The binder covers a patch of a DUF4625 domain-containing protein from Butyricimonas, where a short helix runs into a loop. The patch offers exposed aromatic and aliphatic side chains, with charged residues and free backbone groups around them. The binder is a helical miniprotein of 87 residues. Every structure and outcome here is a computed prediction, and nothing has been measured.

The target sequence, possibly one domain of the full protein, is: MKKVYWIVSCLLLVVITQAGCQDVTVGFLDTRHAAYAPDSMIVKAVLDPDDDAYQIKFKIPWQSGEIEGVEGTNPVKYTIRNVRSEHPEVVTQFRMSGRGRVELSWDHTVPTGRYVIDMRIANEGHFCDLDSIFTIIVR

The starting binder is: NHHLSQEEIDARMAREYKVILLRAARYMRANGVDIDALERELNDPNLTLDDARRIYSQAQQLPPREKKLFDEAVERQKADDRARQQQ

In silico complex, binder last:
């Protein structure tokens, strides 16, 4: 009977130490359902002084919605990996803020065309790359 | 005015822009939309110009009826501005 208590006590100590270590180091990132809704945005190449008077006056950027369906241990970072288009020289004009909000300045110089966003979602210890996740149409 | 600092220019723009957004929100309320959360955000004394810009941009993602009401309110404000400029 004394040997059984000793063995049970040792097993409980091992379990406790294993659970403690796992709890400290365990995080997660789940992007299986990650998507924008809508998954595209129309941007004007040239603003009209009358129709777009407030966008010009207040310098309102073109902004997407935030990406949905992302869960993970904070902090979570959202970055543009690439902007695929016929105009690679303008890729640096595309910015990301918040939870995957894609932005172009009100005074951007991006030519008419299609711009396909590839992004990375990452936290401590995890990342996921999402290709063709959002499309910007400049026209 | 070339004598104003950028901070003073931004503050003036934020106040003007807040008025436009509040008018649009109240037009939407008059047409049956619940704007209590939006009005609380717009009346936050810490509202920045970038906050107001974000709110306007997000209005473009509203459900179709609400977006239409917002756009109508904005077009009415622009028409009023043009009328004042022609005097």
């Amino acid at each position: 009977m004394k040997k059984v208590y000793w063995i049970v006590s040792c097993l409980l100590l091992v379990v406790i130490t294993q659970a403690g270590c796992q709890d400290v180091t365990v995080g997660f990132l789940d992007t299986r359902h990650a998507a924008y809704a809508p998954d595209s945005m129309i941007v004007k190449a040239v603003l009209d002084p009358d129709d777009d008077a407030y966008q010009i006056k207040f310098k309102i950027p073109w902004q997407s919605g935030e990406i949905e369906g992302v869960e993970g241990t904070n902090p979570v970072k959202y970055t543009i990996r690439n902007v695929r288009s016929e105009h690679p020289e303008v890729v640096t004009q595309f910015r990301m803020s918040g939870r995957g909000r894609v932005e172009l300045s009100w005074d951007h110089t991006v030519p008419t065309g299609r711009y396909v966003i590839d992004m990375r979602i990452a936290n401590e210890g995890h990342f996921c790359d999402l290709d063709s996740i959002f499309t910007i149409i400049v026209r | 005015n070339h004598h104003l600092s950028q901070e003073e220019i931004d503050a003036r723009m934020a106040r003007e822009y807040k008025v436009i957004l509040l008018r649009a929100a109240r037009y939407m309320r008059a047409n049956g939309v619940d704007i209590d959360a939006l009005e609380r955000e717009l009346n936050d004394p810490n509202l920045t110009l970038d906050d107001a810009r974000r709110i306007y941009s997000q209005a473009q993602q509203l459900p179709p009826r609400e977006k239409k009401l917002f756009d109508e309110a904005v077009e009415r404000q622009k028409a009023d501005d043009r009328a004042r400029q022609q005097q």

In the starting model, binder helix 1 lies against the target's F58, helix 3 follows the loop from K59 to Q63, and helix 4 surrounds Y54. Each round mutates the best design so far, the incumbent, and is compared with it.

What happens with I to A at position 20 and Q to K at position 58 of the binder? The variant ranks worse and is dropped. In helix 1, I20 rests against the target's Y54 and F58, while Q58 in helix 3 grazes the target's R101. The variant cannot be placed reliably on the target. Alanine may be too small to bridge the rings, and lysine may repel R101, but their effects cannot be separated.

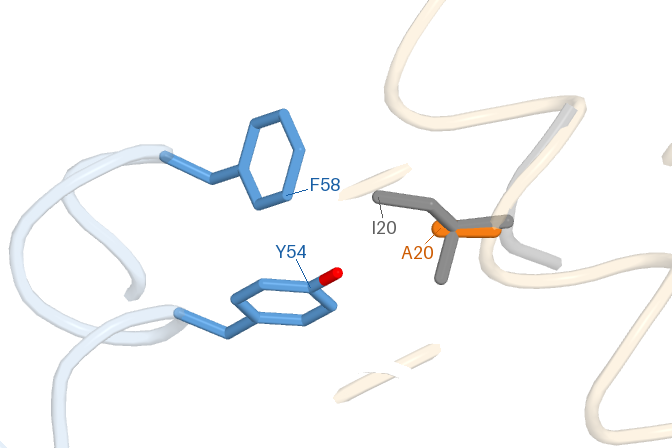
I to A at position 20 beside target Y54 and F58, with the old side chain gray, the new one orange and target residues blue. Here and below, any dashes link polar atoms that lie close in one sampled model; some don't hold up in repeat predictions, and the text doesn't count them.

How about Q to N at position 77 with K to F at position 78? This pair scores below the incumbent. Both helix 4 residues originally lean on the target's Y54, and K78 also hydrogen-bonds to the backbone of its D51. No dependable pose emerges afterward. Asparagine has less reach and a phenylalanine side chain cannot donate that bond, so either could contribute.

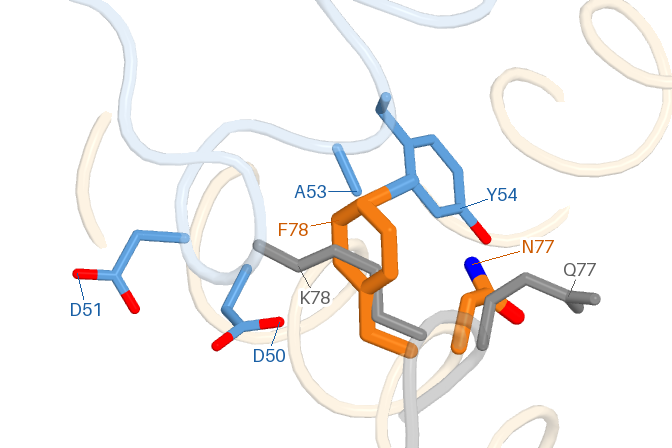
Q to N at position 77 and K to F at position 78, with target D50, D51, A53 and Y54.

What comes of A to I at position 24 and D to V at position 80? The design ranks far better and becomes the incumbent. Neither position, in helices 1 and 4 respectively, touches the target consistently before or after. Elsewhere, the backbone of binder Q77 gains a hydrogen bond to the target's Y54. The more hydrophobic side chains may settle the binder's helices against each other, but that is an inference, and neither mutation can be credited alone.

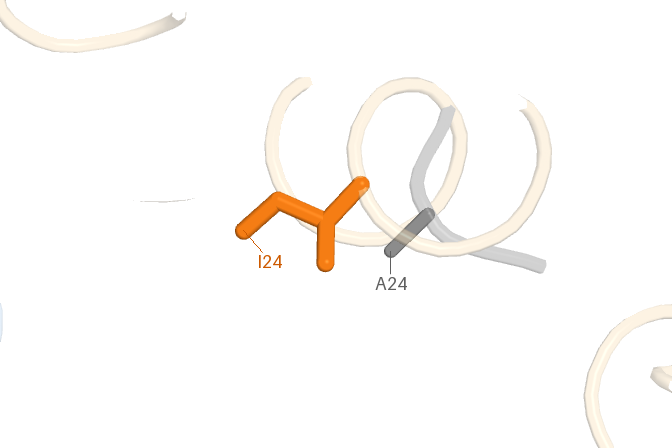
A to I at position 24, with no target residue close enough to draw.

How does the binder respond to V to F at position 74 and K to Y at position 78? It ranks far worse, so both are discarded. In the incumbent, these helix 4 residues flank the target's Y54, and K78 hydrogen-bonds to the backbone of target D50 and D51. The variant's placement is uncertain. The added rings plausibly crowd Y54, and tyrosine lacks the flexible, charged tip that suits backbone carbonyls.

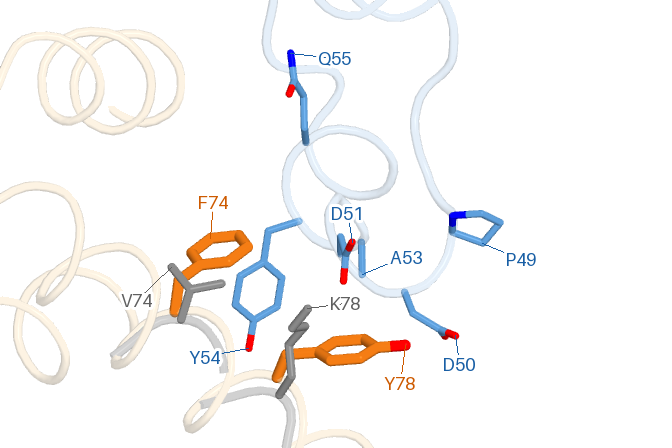
V to F at position 74 and K to Y at position 78, laid onto the earlier pose, with target D50, D51 and Y54.

What does R to E at position 53 do? It is predicted to be neutral and is not kept. From helix 3, R53 hydrogen-bonds to the backbone of the target's F58 and K59 and lies against I60 and P61. Glutamate makes no lasting contact, and the binder adopts another pose. The tie therefore compares different arrangements and does not show that the original one can do without arginine.

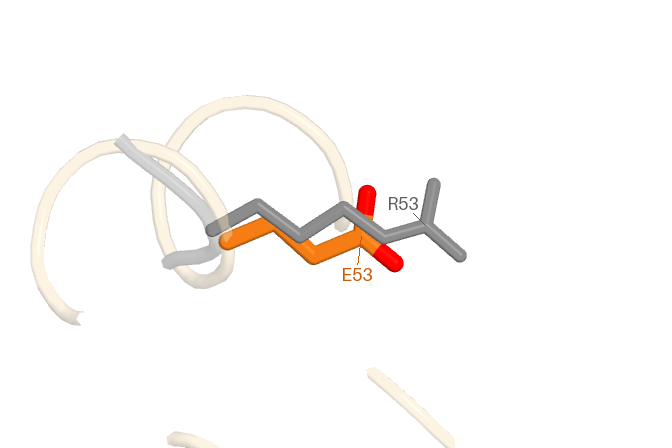
R to E at position 53, with the old binder laid onto the new pose and no target residue close enough to draw.

And E to R at position 75? The variant scores level with the incumbent, which stays. E75 in helix 4 sits near the target's D51, also negative, while the arginine finds no regular partner. Removing that repulsion seems to be worth little.

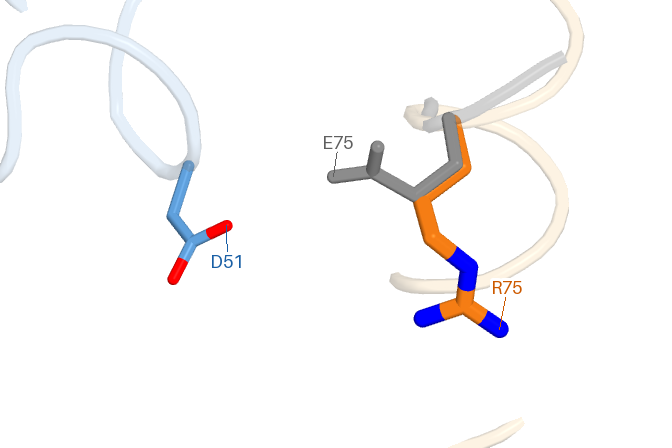
E to R at position 75 near target D51.

What follows from K to R at position 78 with D to G at position 81? The combination underperforms in silico. K78's links to target D50, D51 and Y54 disappear, as does the hydrogen bond from D81 to Y54, and the binder sits differently. Arginine keeps the charge but changes its geometry, while glycine removes an acceptor and may loosen helix 4.

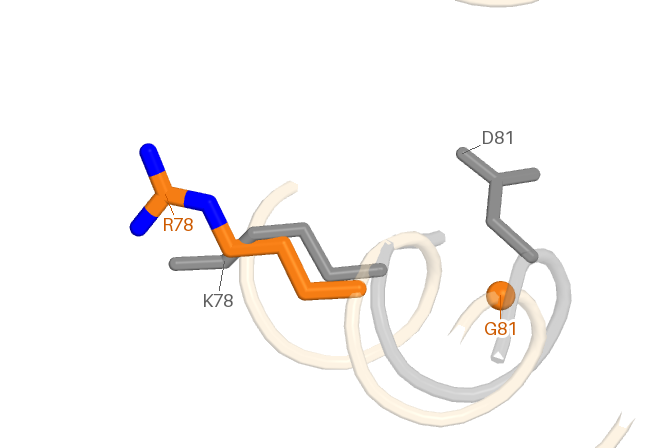
K to R at position 78 and D to G at position 81, with the old binder laid onto the new pose and no target residue close enough to draw.

How does Y to A at position 56 fare? It ranks about the same, and tyrosine is retained. This helix 3 position touches the target's I60 with either side chain. Nearby, binder R53 loses contact with I60, and S57 trades its hydrogen bond to the target's P61 backbone for one to Q63. The ring appears dispensable, perhaps because its neighbors adjust.

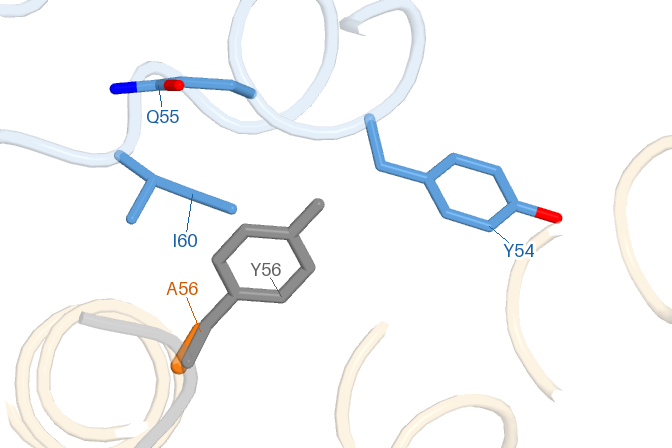
Y to A at position 56, with target Y54, Q55 and I60.

What about Q to L at position 58 of the binder? The predicted effect is neutral, and the incumbent stands. Glutamine only brushes the target's R101, and leucine brushes S64, G65 and R101. This polar edge beside helix 3 probably gives leucine little to bury itself against.

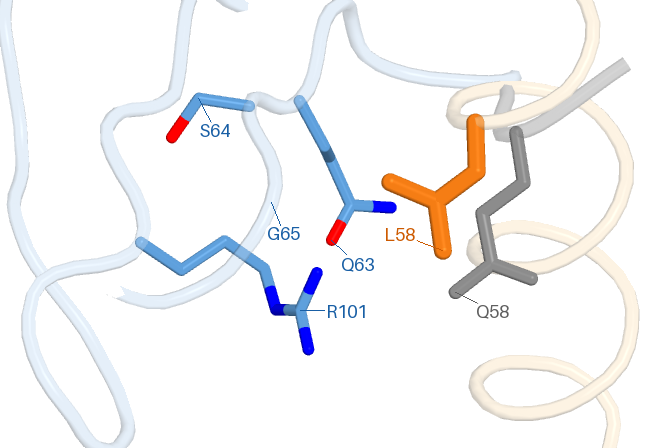
Q to L at position 58, with target Q63, S64, G65 and R101.

Where does Q to D at position 61 lead? It scores neither above nor below the incumbent and is set aside. Q61 in helix 3 lightly touches the target's P38, M41 and Q63, whereas aspartate settles against P38. The new charge gains no salt bridge, which may be why little changes.

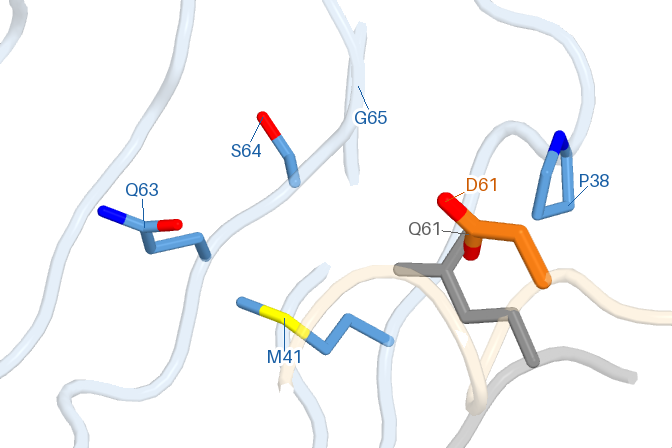
Q to D at position 61, with target P38, M41 and Q63.

What is the effect of R to I at position 53 plus E to Q at position 75? The pair is predicted to be strongly deleterious, with no trustworthy pose. Isoleucine cannot reproduce R53's hydrogen bonds to the target's F58 and K59 backbone, while glutamine removes the negative charge near its D51. Position 53 is the likelier culprit, since position 75 tolerates arginine. Yet glutamate at 53 ties in another pose, so lost bonds alone are an incomplete explanation.

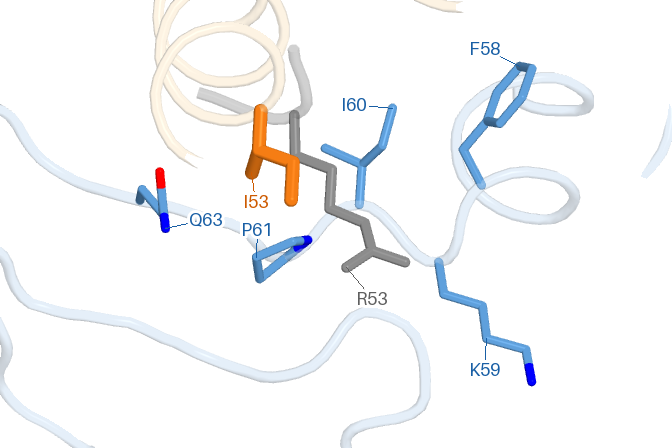
R to I at position 53, with target F58, K59, I60 and P61.

How does R to Q at position 54 of the binder compare? It performs much like the incumbent in silico and is not adopted. R54 in helix 3 lies against the target's R101 despite their shared positive charge. Glutamine just skims Q63 and R101, and binder Q58 gains a hydrogen bond to the target's S64 backbone. Reduced repulsion and reduced packing may cancel.

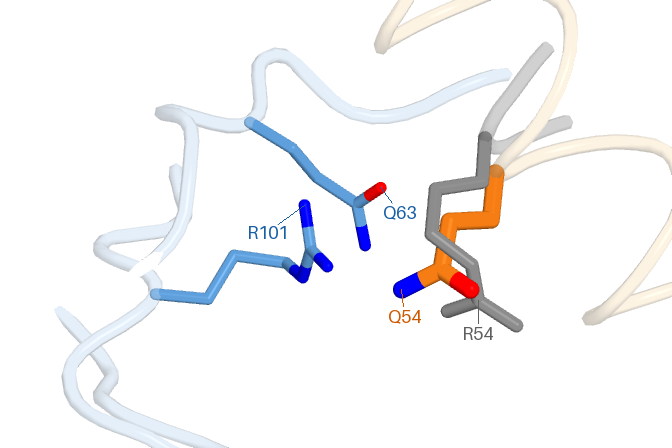
R to Q at position 54, with target Q63 and R101.

What happens with Y to Q at position 17 and D to P at position 81? The result scores below the incumbent. Y17 in helix 1 covers the target's F58 and I60, and D81 hydrogen-bonds to its Y54. The pose changes, and neither replacement holds a contact. Polar glutamine is a poor match for a hydrophobic patch and proline tends to disrupt helices, so both are suspects.

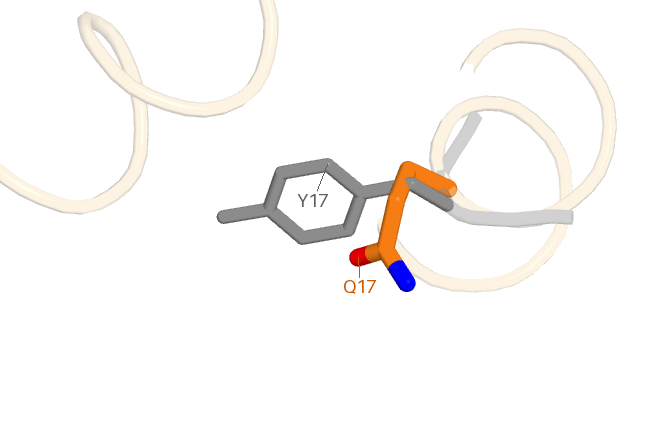
Y to Q at position 17, with the old binder laid onto the new pose and no target residue close enough to draw.

What does M to K at position 13 bring? It outperforms the incumbent in silico and is carried forward. Methionine in helix 1 rests on the target's F58, which lysine only grazes. The contacts do not explain the gain, though a charged residue may suit this rim position better.

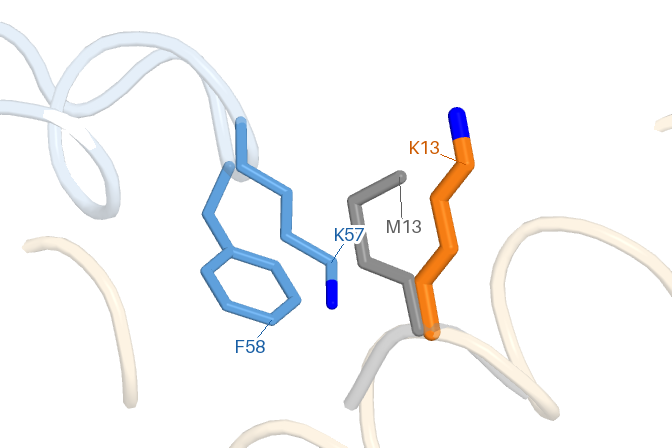
M to K at position 13, with target K57 and F58.

And Y to L at position 17? The variant ranks far better and takes over as incumbent. Leucine meets the same target residues as tyrosine, F58 and I60. The likely difference is fit: a smaller, wholly nonpolar side chain may nestle against them with no hydroxyl to accommodate.

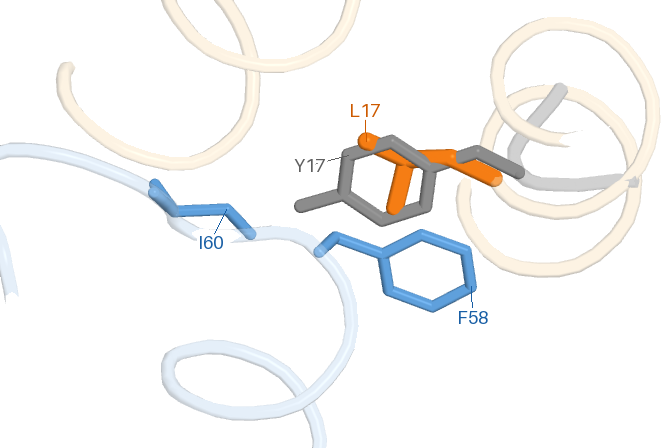
Y to L at position 17, with target F58 and I60.

What results from E to D at position 16 with Q to R at position 61? Together they are predicted to be neutral, and neither is kept. In helix 1, the shorter aspartate still touches the target's F58 but loses the salt bridge to K57. Position 61 leaves the target's M41, instead hydrogen-bonding to the Q63 backbone and resting on S64. A loss and a gain may offset each other, or both may be small.

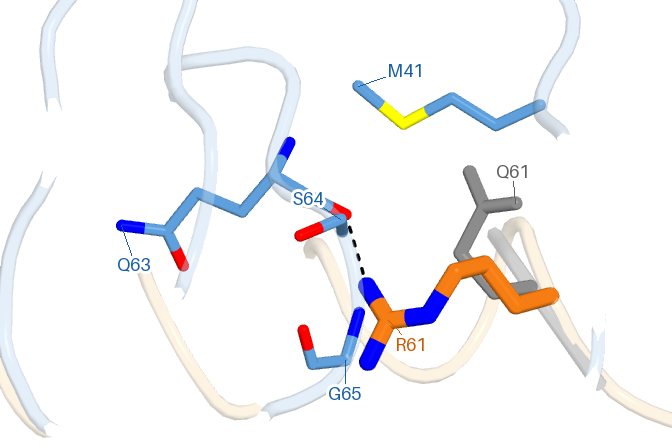
Q to R at position 61, with target M41, Q63, S64 and G65.

The best design carries M to K at position 13, Y to L at position 17, A to I at position 24 and D to V at position 80. It ranks far better than the start, and its interface is predicted with confidence.

Its sequence is: NHHLSQEEIDARKARELKVILLRIARYMRANGVDIDALERELNDPNLTLDDARRIYSQAQQLPPREKKLFDEAVERQKAVDRARQQQ

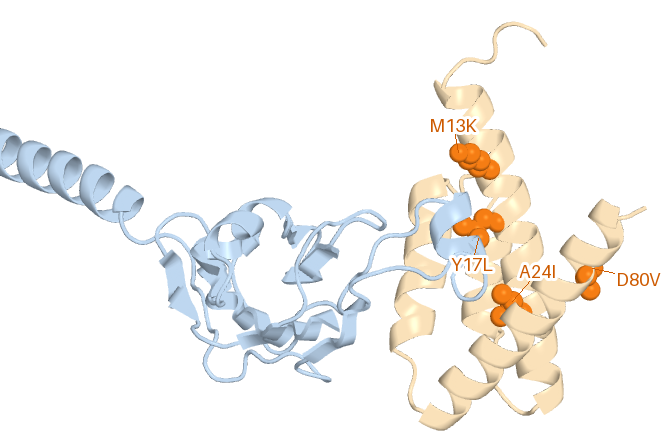
The final complex, with the target pale blue, the binder pale orange and side chains that differ from the start as orange spheres.

The predictions favor a binder that fits closely around the target's Y54, F58 and I60. Leucine at binder position 17 is the clearest single preference, with I20 bridging the rings, E16 pairing with target K57, and lysine preferred to methionine at 13. Around Y54, they favor keeping compact V74, hydrogen-bonding Q77 and D81, and K78 reaching the target backbone, although these were only changed in pairs. R53 holds the target's loop in the modelled pose, and the hydrophobic pair I24 and V80 helps without steadily touching the target.

Binder positions 54, 56, 58, 61 and 75 tolerate the single mutations tried but gain nothing from them. The combinations to avoid, on these predictions, put bulky rings at 74 and 78, shrink I20, place isoleucine at 53, or introduce glycine or proline at 81.